Mutating a minibinder against a uroporphyrinogen decarboxylase domain

A surface that mixes open strand edges, hydrophobic side chains and charged groups asks a binder to pair backbones and cover nonpolar patches without stranding a charge away from water. That was the problem posed by this target, a uroporphyrinogen decarboxylase (URO-D) domain-containing protein from Chloroflexota. None of these binders was made or tested; both structures and binding effects are predictions.

Target sequence: MISPTIFENFVAPYDADLIAAAHEAGQRIVYHTCGGMMPILETIAAMQPDAMETFTPKAMGGDVRLAEAKRRIGDKVCMIGSFDQFHNFMNCSEADTRAAVRRAFADAGEGGGFILSPSDHFFDADPTLIAAFADEARACVYN

Starting 69-residue minibinder: GISVEVVRKGDNLTFIIEYDDVPVAVGVFKDKNDDVDLAFFYDEDGEPVAVEIDKDGEVSPALYLSYSV

This is the structural model for those sequences.
Amino acid sequence: MISPTIFENFVAPYDADLIAAAHEAGQRIVYHTCGGMMPILETIAAMQPDAMETFTPKAMGGDVRLAEAKRRIGDKVCMIGSFDQFHNFMNCSEADTRAAVRRAFADAGEGGGFILSPSDHFFDADPTLIAAFADEARACVYN
Amino acid sequence: GISVEVVRKGDNLTFIIEYDDVPVAVGVFKDKNDDVDLAFFYDEDGEPVAVEIDKDGEVSPALYLSYSV
Repeated sequence: MISPTIFENFVAPYDADLIAAAHEAGQRIVYHTCGGMMPILETIAAMQPDAMETFTPKAMGGDVRLAEAKRRIGDKVCMIGSFDQFHNFMNCSEADTRAAVRRAFADAGEGGGFILSPSDHFFDADPTLIAAFADEARACVYN
Repeated sequence: GISVEVVRKGDNLTFIIEYDDVPVAVGVFKDKNDDVDLAFFYDEDGEPVAVEIDKDGEVSPALYLSYSV
């Protein structure tokens, strides 16, 4: 796969120009990347997207440590994603789902600019666990 | 369709996004005085959706740029 150096030299300048063009047109833009995100966090943030996603956790095959990502770039961009829906929207207890929500907000909720959402699509989710996800997030409003 | 609930506790604004009555994302506005934030989620058909959300819960389209590393 593409290395951080190749991304920095051959992708980021082009995508930064696209983001700047979107801003000149008065548009807000979400920048998506998958694969290894941690080595290129600052490179993406320097492109000045309004938000980044998906912050895929290790349990879903990503590399993200959410609290570290928040410390490194959370004051520069809105962070979107990080929820492991495959392990927390099915085949688990309601308490497991609620704990996953609370852990995410403990890691990344301070200062705002954090949106917890599934890191990929989901089709087989338990409606009771989806409801618990939303209910627990209401309780995670800090300060 | 898309519906948004905005919950205010003190100076914090939280939003809950539903697509066809299914919660798909929850978040906290970046700045408690910010009028607009971005959200991204997958709809019931698995398609990506990017939107801007204001403090009144009003929704408008946002741009989405994807690169696979």

In the starting model, binder Val26 and Val28 paired with the target backbone from Gly113 to Leu116, while binder Leu63, Leu65 and Tyr67 did so from Arg28 to His32. Each design was compared with the baseline, the best design so far, and its mutations were carried forward only if it improved on that baseline.

The first design combined Thr14Glu and Tyr64Asn, and predicted binding weakened relative to the baseline. Binder Thr14 had only grazed the target, whereas Tyr64 had rested against target Val30 and His32 and hydrogen-bonded to His32 and Glu53. The variant could not be placed reliably. Losing the ring was the likelier cause, though neither mutation was tried alone.

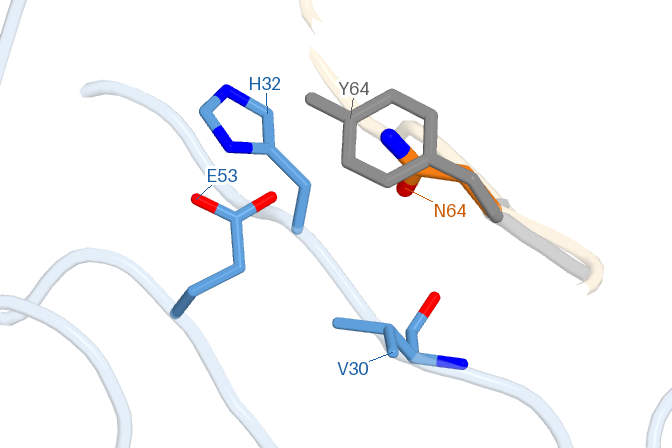
Tyr64Asn is shown near target Val30, His32 and Glu53, with the old side chain gray, the new one orange and target residues blue. Throughout, dashed lines are the polar contacts of just the one model drawn; the text follows the consensus of the predictions, so the two can differ.

Modelled binding after Gly27Ser was tentatively reduced. Binder Gly27 had sat between the paired valines of strand 3, just brushing target Phe114 and Ile115. Serine gave no dependable complex, perhaps because even a small side chain disturbed that pairing.

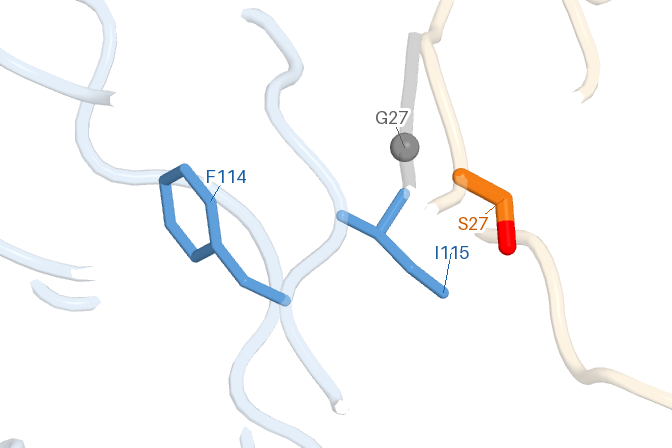
Gly27Ser is shown beside target Phe114 and Ile115.

For Gly46Asp, the predicted outcome was essentially no change in affinity. On binder strand 5, aspartate turned a faint contact with target His121 into packing and a hydrogen bond. The cost of taking water away from a carboxylate may have cancelled that benefit.

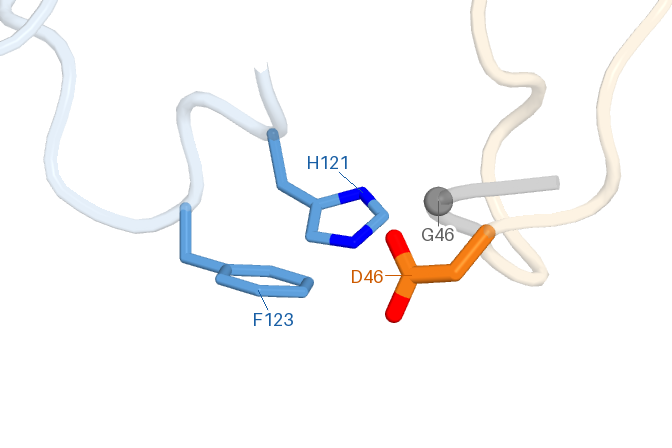
Gly46Asp is shown with target His121 and Phe123.

With Val22Tyr, predicted binding weakened greatly relative to the baseline. The valine on binder strand 3 had lain against target Ile130, and the tyrosine variant had no trustworthy binding position. A large phenol ring probably could not fit where the compact valine had.

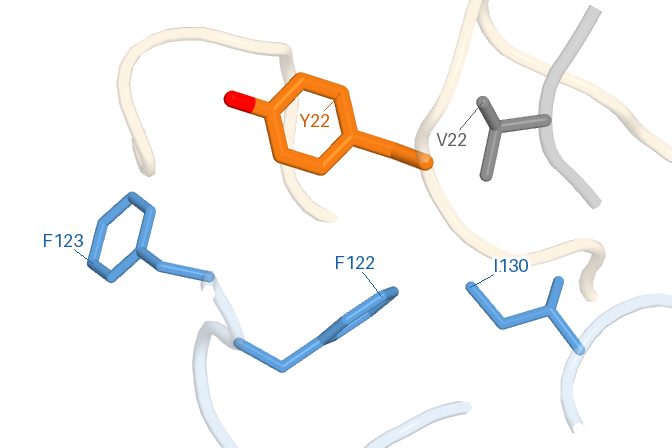
Val22Tyr, laid onto the earlier design's pose, is shown with target Phe122, Phe123 and Ile130.

After Val24Asn and Ala39Val together, computed binding appeared reduced. Binder Val24 had skimmed target Ser117 and Pro118, and binder Ala39 had lightly met target Ile80 and Ile115. Such faint contacts, and an uncertain new complex, left the cause unresolved.

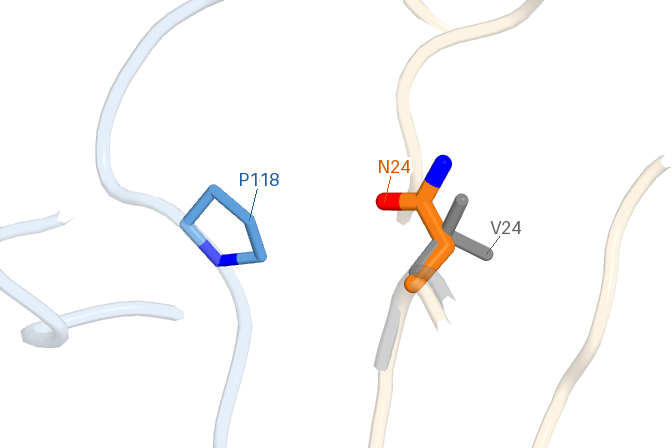
Val24Asn is shown near target Pro118.

Val24Thr alone brought a predicted loss of affinity, again without a reliable placement. Threonine has nearly the shape of valine but carries a hydroxyl. Since both polar replacements occurred in poorer designs, binder position 24 may have needed a nonpolar side chain, possibly to support the binder's own fold.

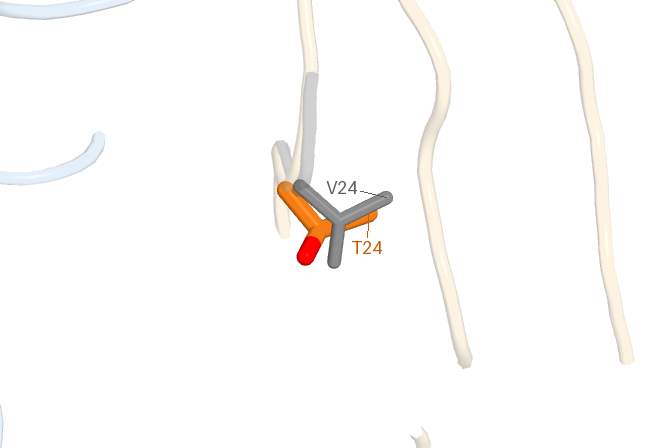
Val24Thr is shown with no target residue close enough to draw.

The next design paired Asp34Thr with Ala62Val, and the prediction was weaker binding than the baseline. Both original residues lay in binder loops at the fringe of target Arg28. The variant settled into no convincing position, and the old contacts did not explain why.

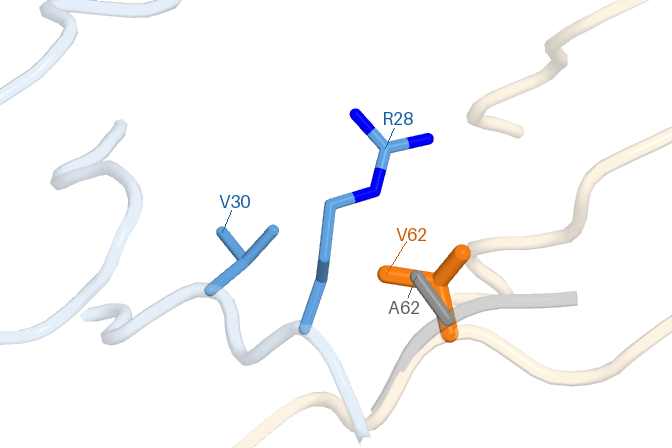
Ala62Val is shown with target Arg28 and Val30.

Expected binding after Asn12Asp was tentatively lower. On binder strand 2, Asn12 had nestled against target Val141, Tyr142 and Asn143 and hydrogen-bonded to the Tyr142 backbone. The new complex was too uncertain to read, but aspartate lacks the amide's hydrogen-bond donor, which plausibly mattered.

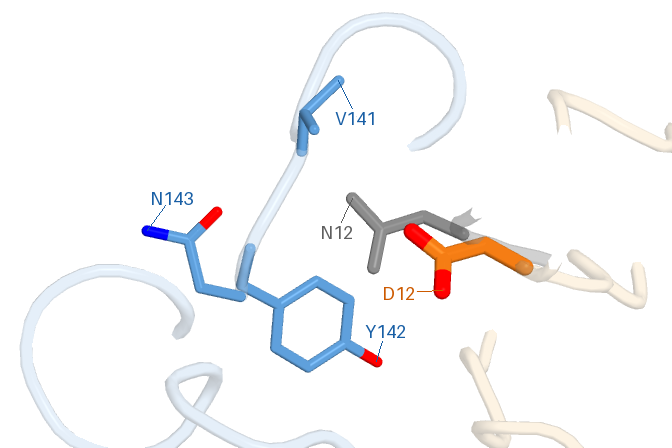
Asn12Asp is shown beside target Val141, Tyr142 and Asn143.

For Phe29Met with Phe40Lys, the predicted outcome was a gain of affinity, and both entered the baseline. Binder position 29 stayed marginal to the interface. On strand 4, Lys40 kept the phenylalanine's contacts with target Glu53 and Ile80 and added a salt bridge to Glu53. Lysine offers a hydrocarbon stem and a positive tip, a plausible match for that mixed patch, although its effect was not isolated. Elsewhere, binder Lys9 gained hydrogen bonds to the target backbone, while some packing on target Val141 and Ile115 disappeared.

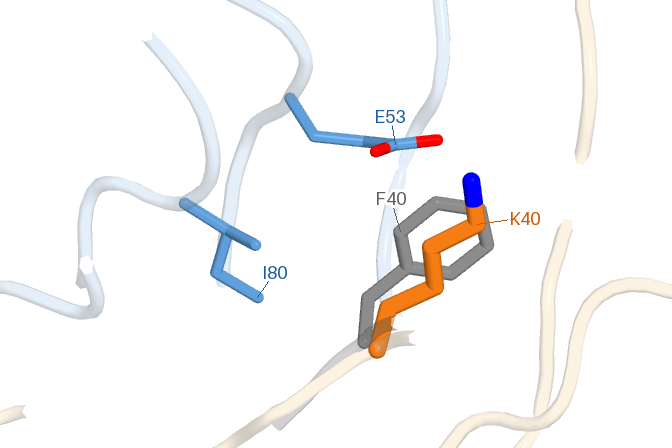
Phe40Lys is shown with target Glu53 and Ile80.

With Val7Ile, predicted binding improved relative to that new baseline. The valine on binder strand 1 had hardly reached target Arg138, but isoleucine lay against it. The extra carbon probably covered the nonpolar part of the arginine. Binder Lys9 lost its bond to the backbone of target Ala139, and Ile7 was kept.

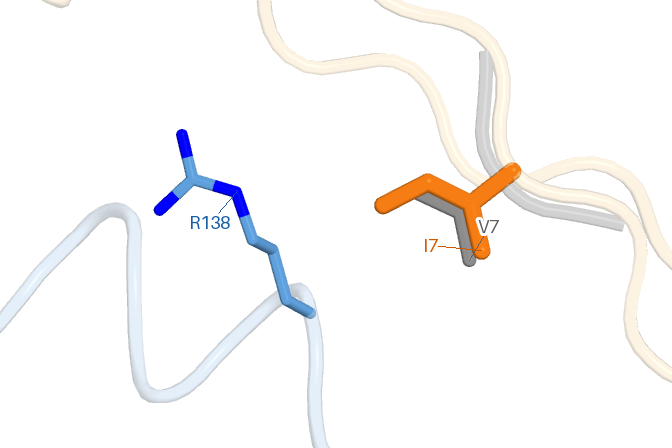
Val7Ile is shown next to target Arg138.

Modelled binding after Asp37Leu was tentatively improved, and the mutation was carried forward. The aspartate on binder strand 4 had pressed a charge against hydrophobic target Ile115. Leucine met both Ile115 and Gly113, presumably a better chemical match. Binder Asn33 also gained a hydrogen bond to the backbone of target Gly111, though binder Val28 and Ala39 lost some packing.

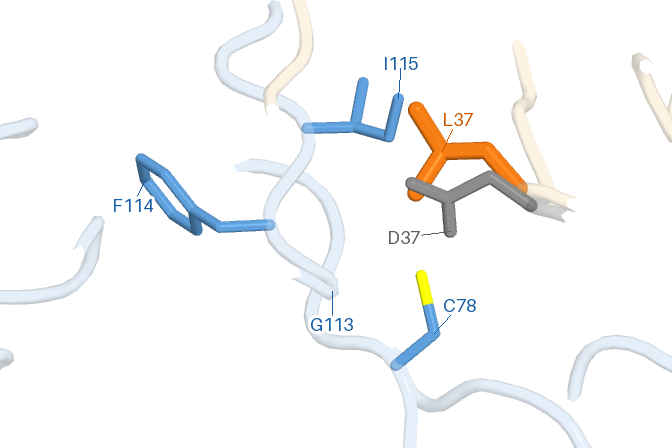
Asp37Leu is shown among target Cys78, Gly113, Phe114 and Ile115.

Asn33Arg gave no appreciable change in predicted affinity. From its binder loop, arginine kept the bond to target Gly111 and also reached the backbones of Gly74 and Val77. It came close to target Lys70, however, and repulsion between like charges may have offset the new bonds.

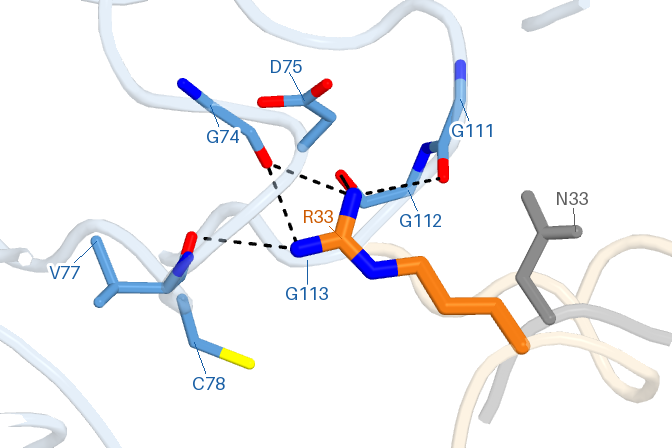
Asn33Arg is shown with target residues including Gly74, Val77 and Gly111.

With Leu37Lys, computed binding weakened relative to the baseline. Lysine held no lasting contact where leucine had covered target Gly113 and Ile115, and the bond from binder Asn33 to target Gly111 vanished. Both charges had now fared worse than leucine, suggesting a preference for a nonpolar side chain.

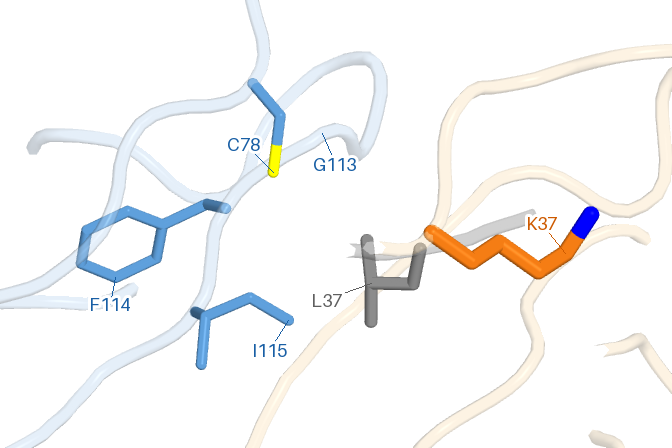
Leu37Lys is shown among target Cys78, Gly113, Phe114 and Ile115.

After Asn12Gln, predicted binding seemed unchanged, so asparagine stayed. Glutamine preserved the hydrogen bond to the backbone of target Tyr142 and added one to that of Cys140. Set beside the aspartate result, this suggested that a neutral amide mattered more than its reach.

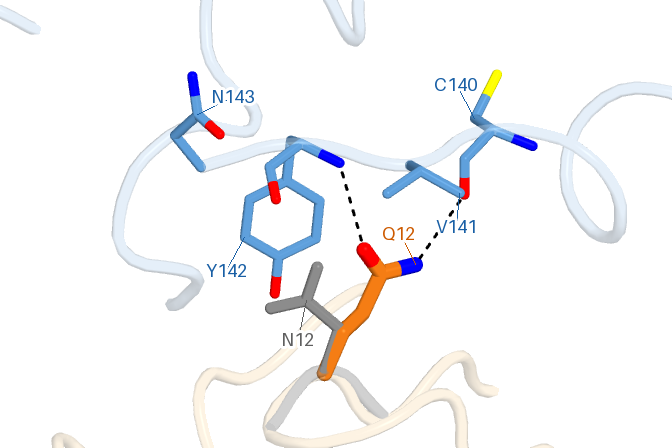
Asn12Gln is shown with target Cys140, Val141, Tyr142 and Asn143.

For Ala39Tyr, the prediction was a gain of affinity, and tyrosine joined the baseline. Alanine on binder strand 4 had scarcely reached target Ile115, whereas tyrosine packed against it, as binder Ile17 now did too. The ring probably filled unused space. The earlier valine here had come with Val24Asn, so it had not been a clean test of added bulk.

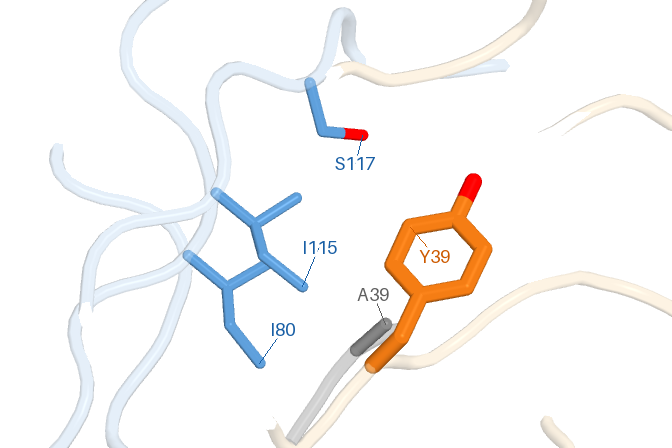
Ala39Tyr is shown with target Ile80, Ile115 and Ser117.

Phe41Asn with Tyr42Gln left predicted binding about level with the baseline. On binder strand 4, position 42 lost its hold on target His121, while position 41 began to brush it. Binder Tyr39 gained contacts with target Ile80 and Ser117, including a hydrogen bond to the serine, which may have compensated.

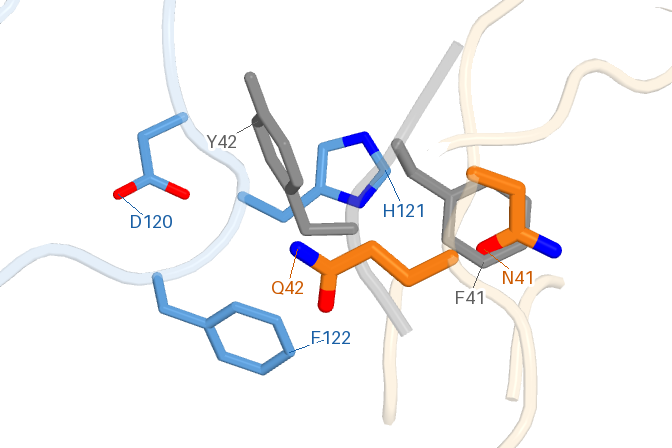
Tyr42Gln and Phe41Asn are shown near target Asp120, His121 and Phe122.

Computed binding after Met29Leu and Tyr67Phe was tentatively unchanged. Binder position 29 remained peripheral. On strand 7, phenylalanine kept the tyrosine's packing against target Ile2, Phe7 and Val11 and its backbone pairing with His32, so the hydroxyl appeared dispensable.

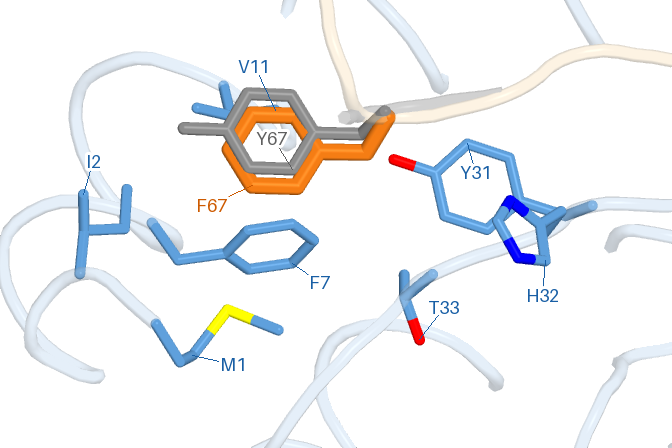
Tyr67Phe is shown with target residues including Ile2, Phe7, Val11 and His32.

For Leu38Tyr, the predicted outcome was no real change in affinity. Tyrosine on binder strand 4 retained contacts with target Arg28, Val30, Asp50 and Ala51 and added Cys78. Among other shifts, binder Glu52 lost its salt bridge to target Arg28, so gains and losses may have balanced.

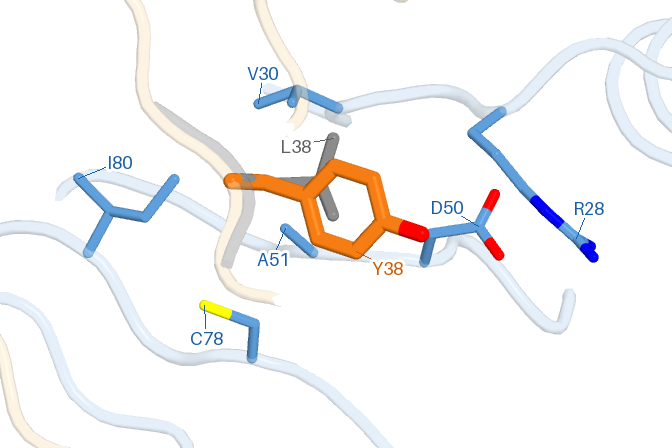
Leu38Tyr is shown with target Arg28, Val30, Asp50, Ala51, Cys78 and Ile80.

The best design overall carried Val7Ile, Phe29Met, Asp37Leu, Ala39Tyr and Phe40Lys. It was predicted to bind far better than the start, with a confidently modelled interface.

Final sequence: GISVEVIRKGDNLTFIIEYDDVPVAVGVMKDKNDDVLLYKFYDEDGEPVAVEIDKDGEVSPALYLSYSV

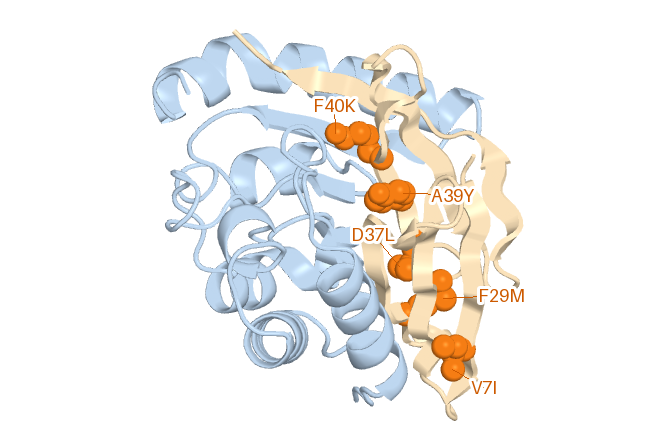
The final complex is shown with the target pale blue, the binder pale orange and side chains that differ from the start as orange spheres.

The predictions favored a binder anchored by backbone pairing and nonpolar packing at Val26, Val28, Leu63, Leu65 and an aromatic residue at 67, with Tyr64 against target Val30 and His32. On binder strand 4, they favored Leu37 and Tyr39 over target Ile115, leucine or tyrosine at 38, and probably Lys40 opposite target Glu53. Near the target's C-terminus, they favored binder Ile7 against target Arg138 and a neutral amide at binder position 12.

The binder changes to avoid were a charge at 37, an acid at 12, a large ring at 22, a polar residue at 24 and serine in place of Gly27. Extra hydrogen bonds from binder positions 12, 33 and 46 brought no clear predicted benefit, whereas closer nonpolar coverage of target Ile115 and Arg138 went with stronger predicted binding.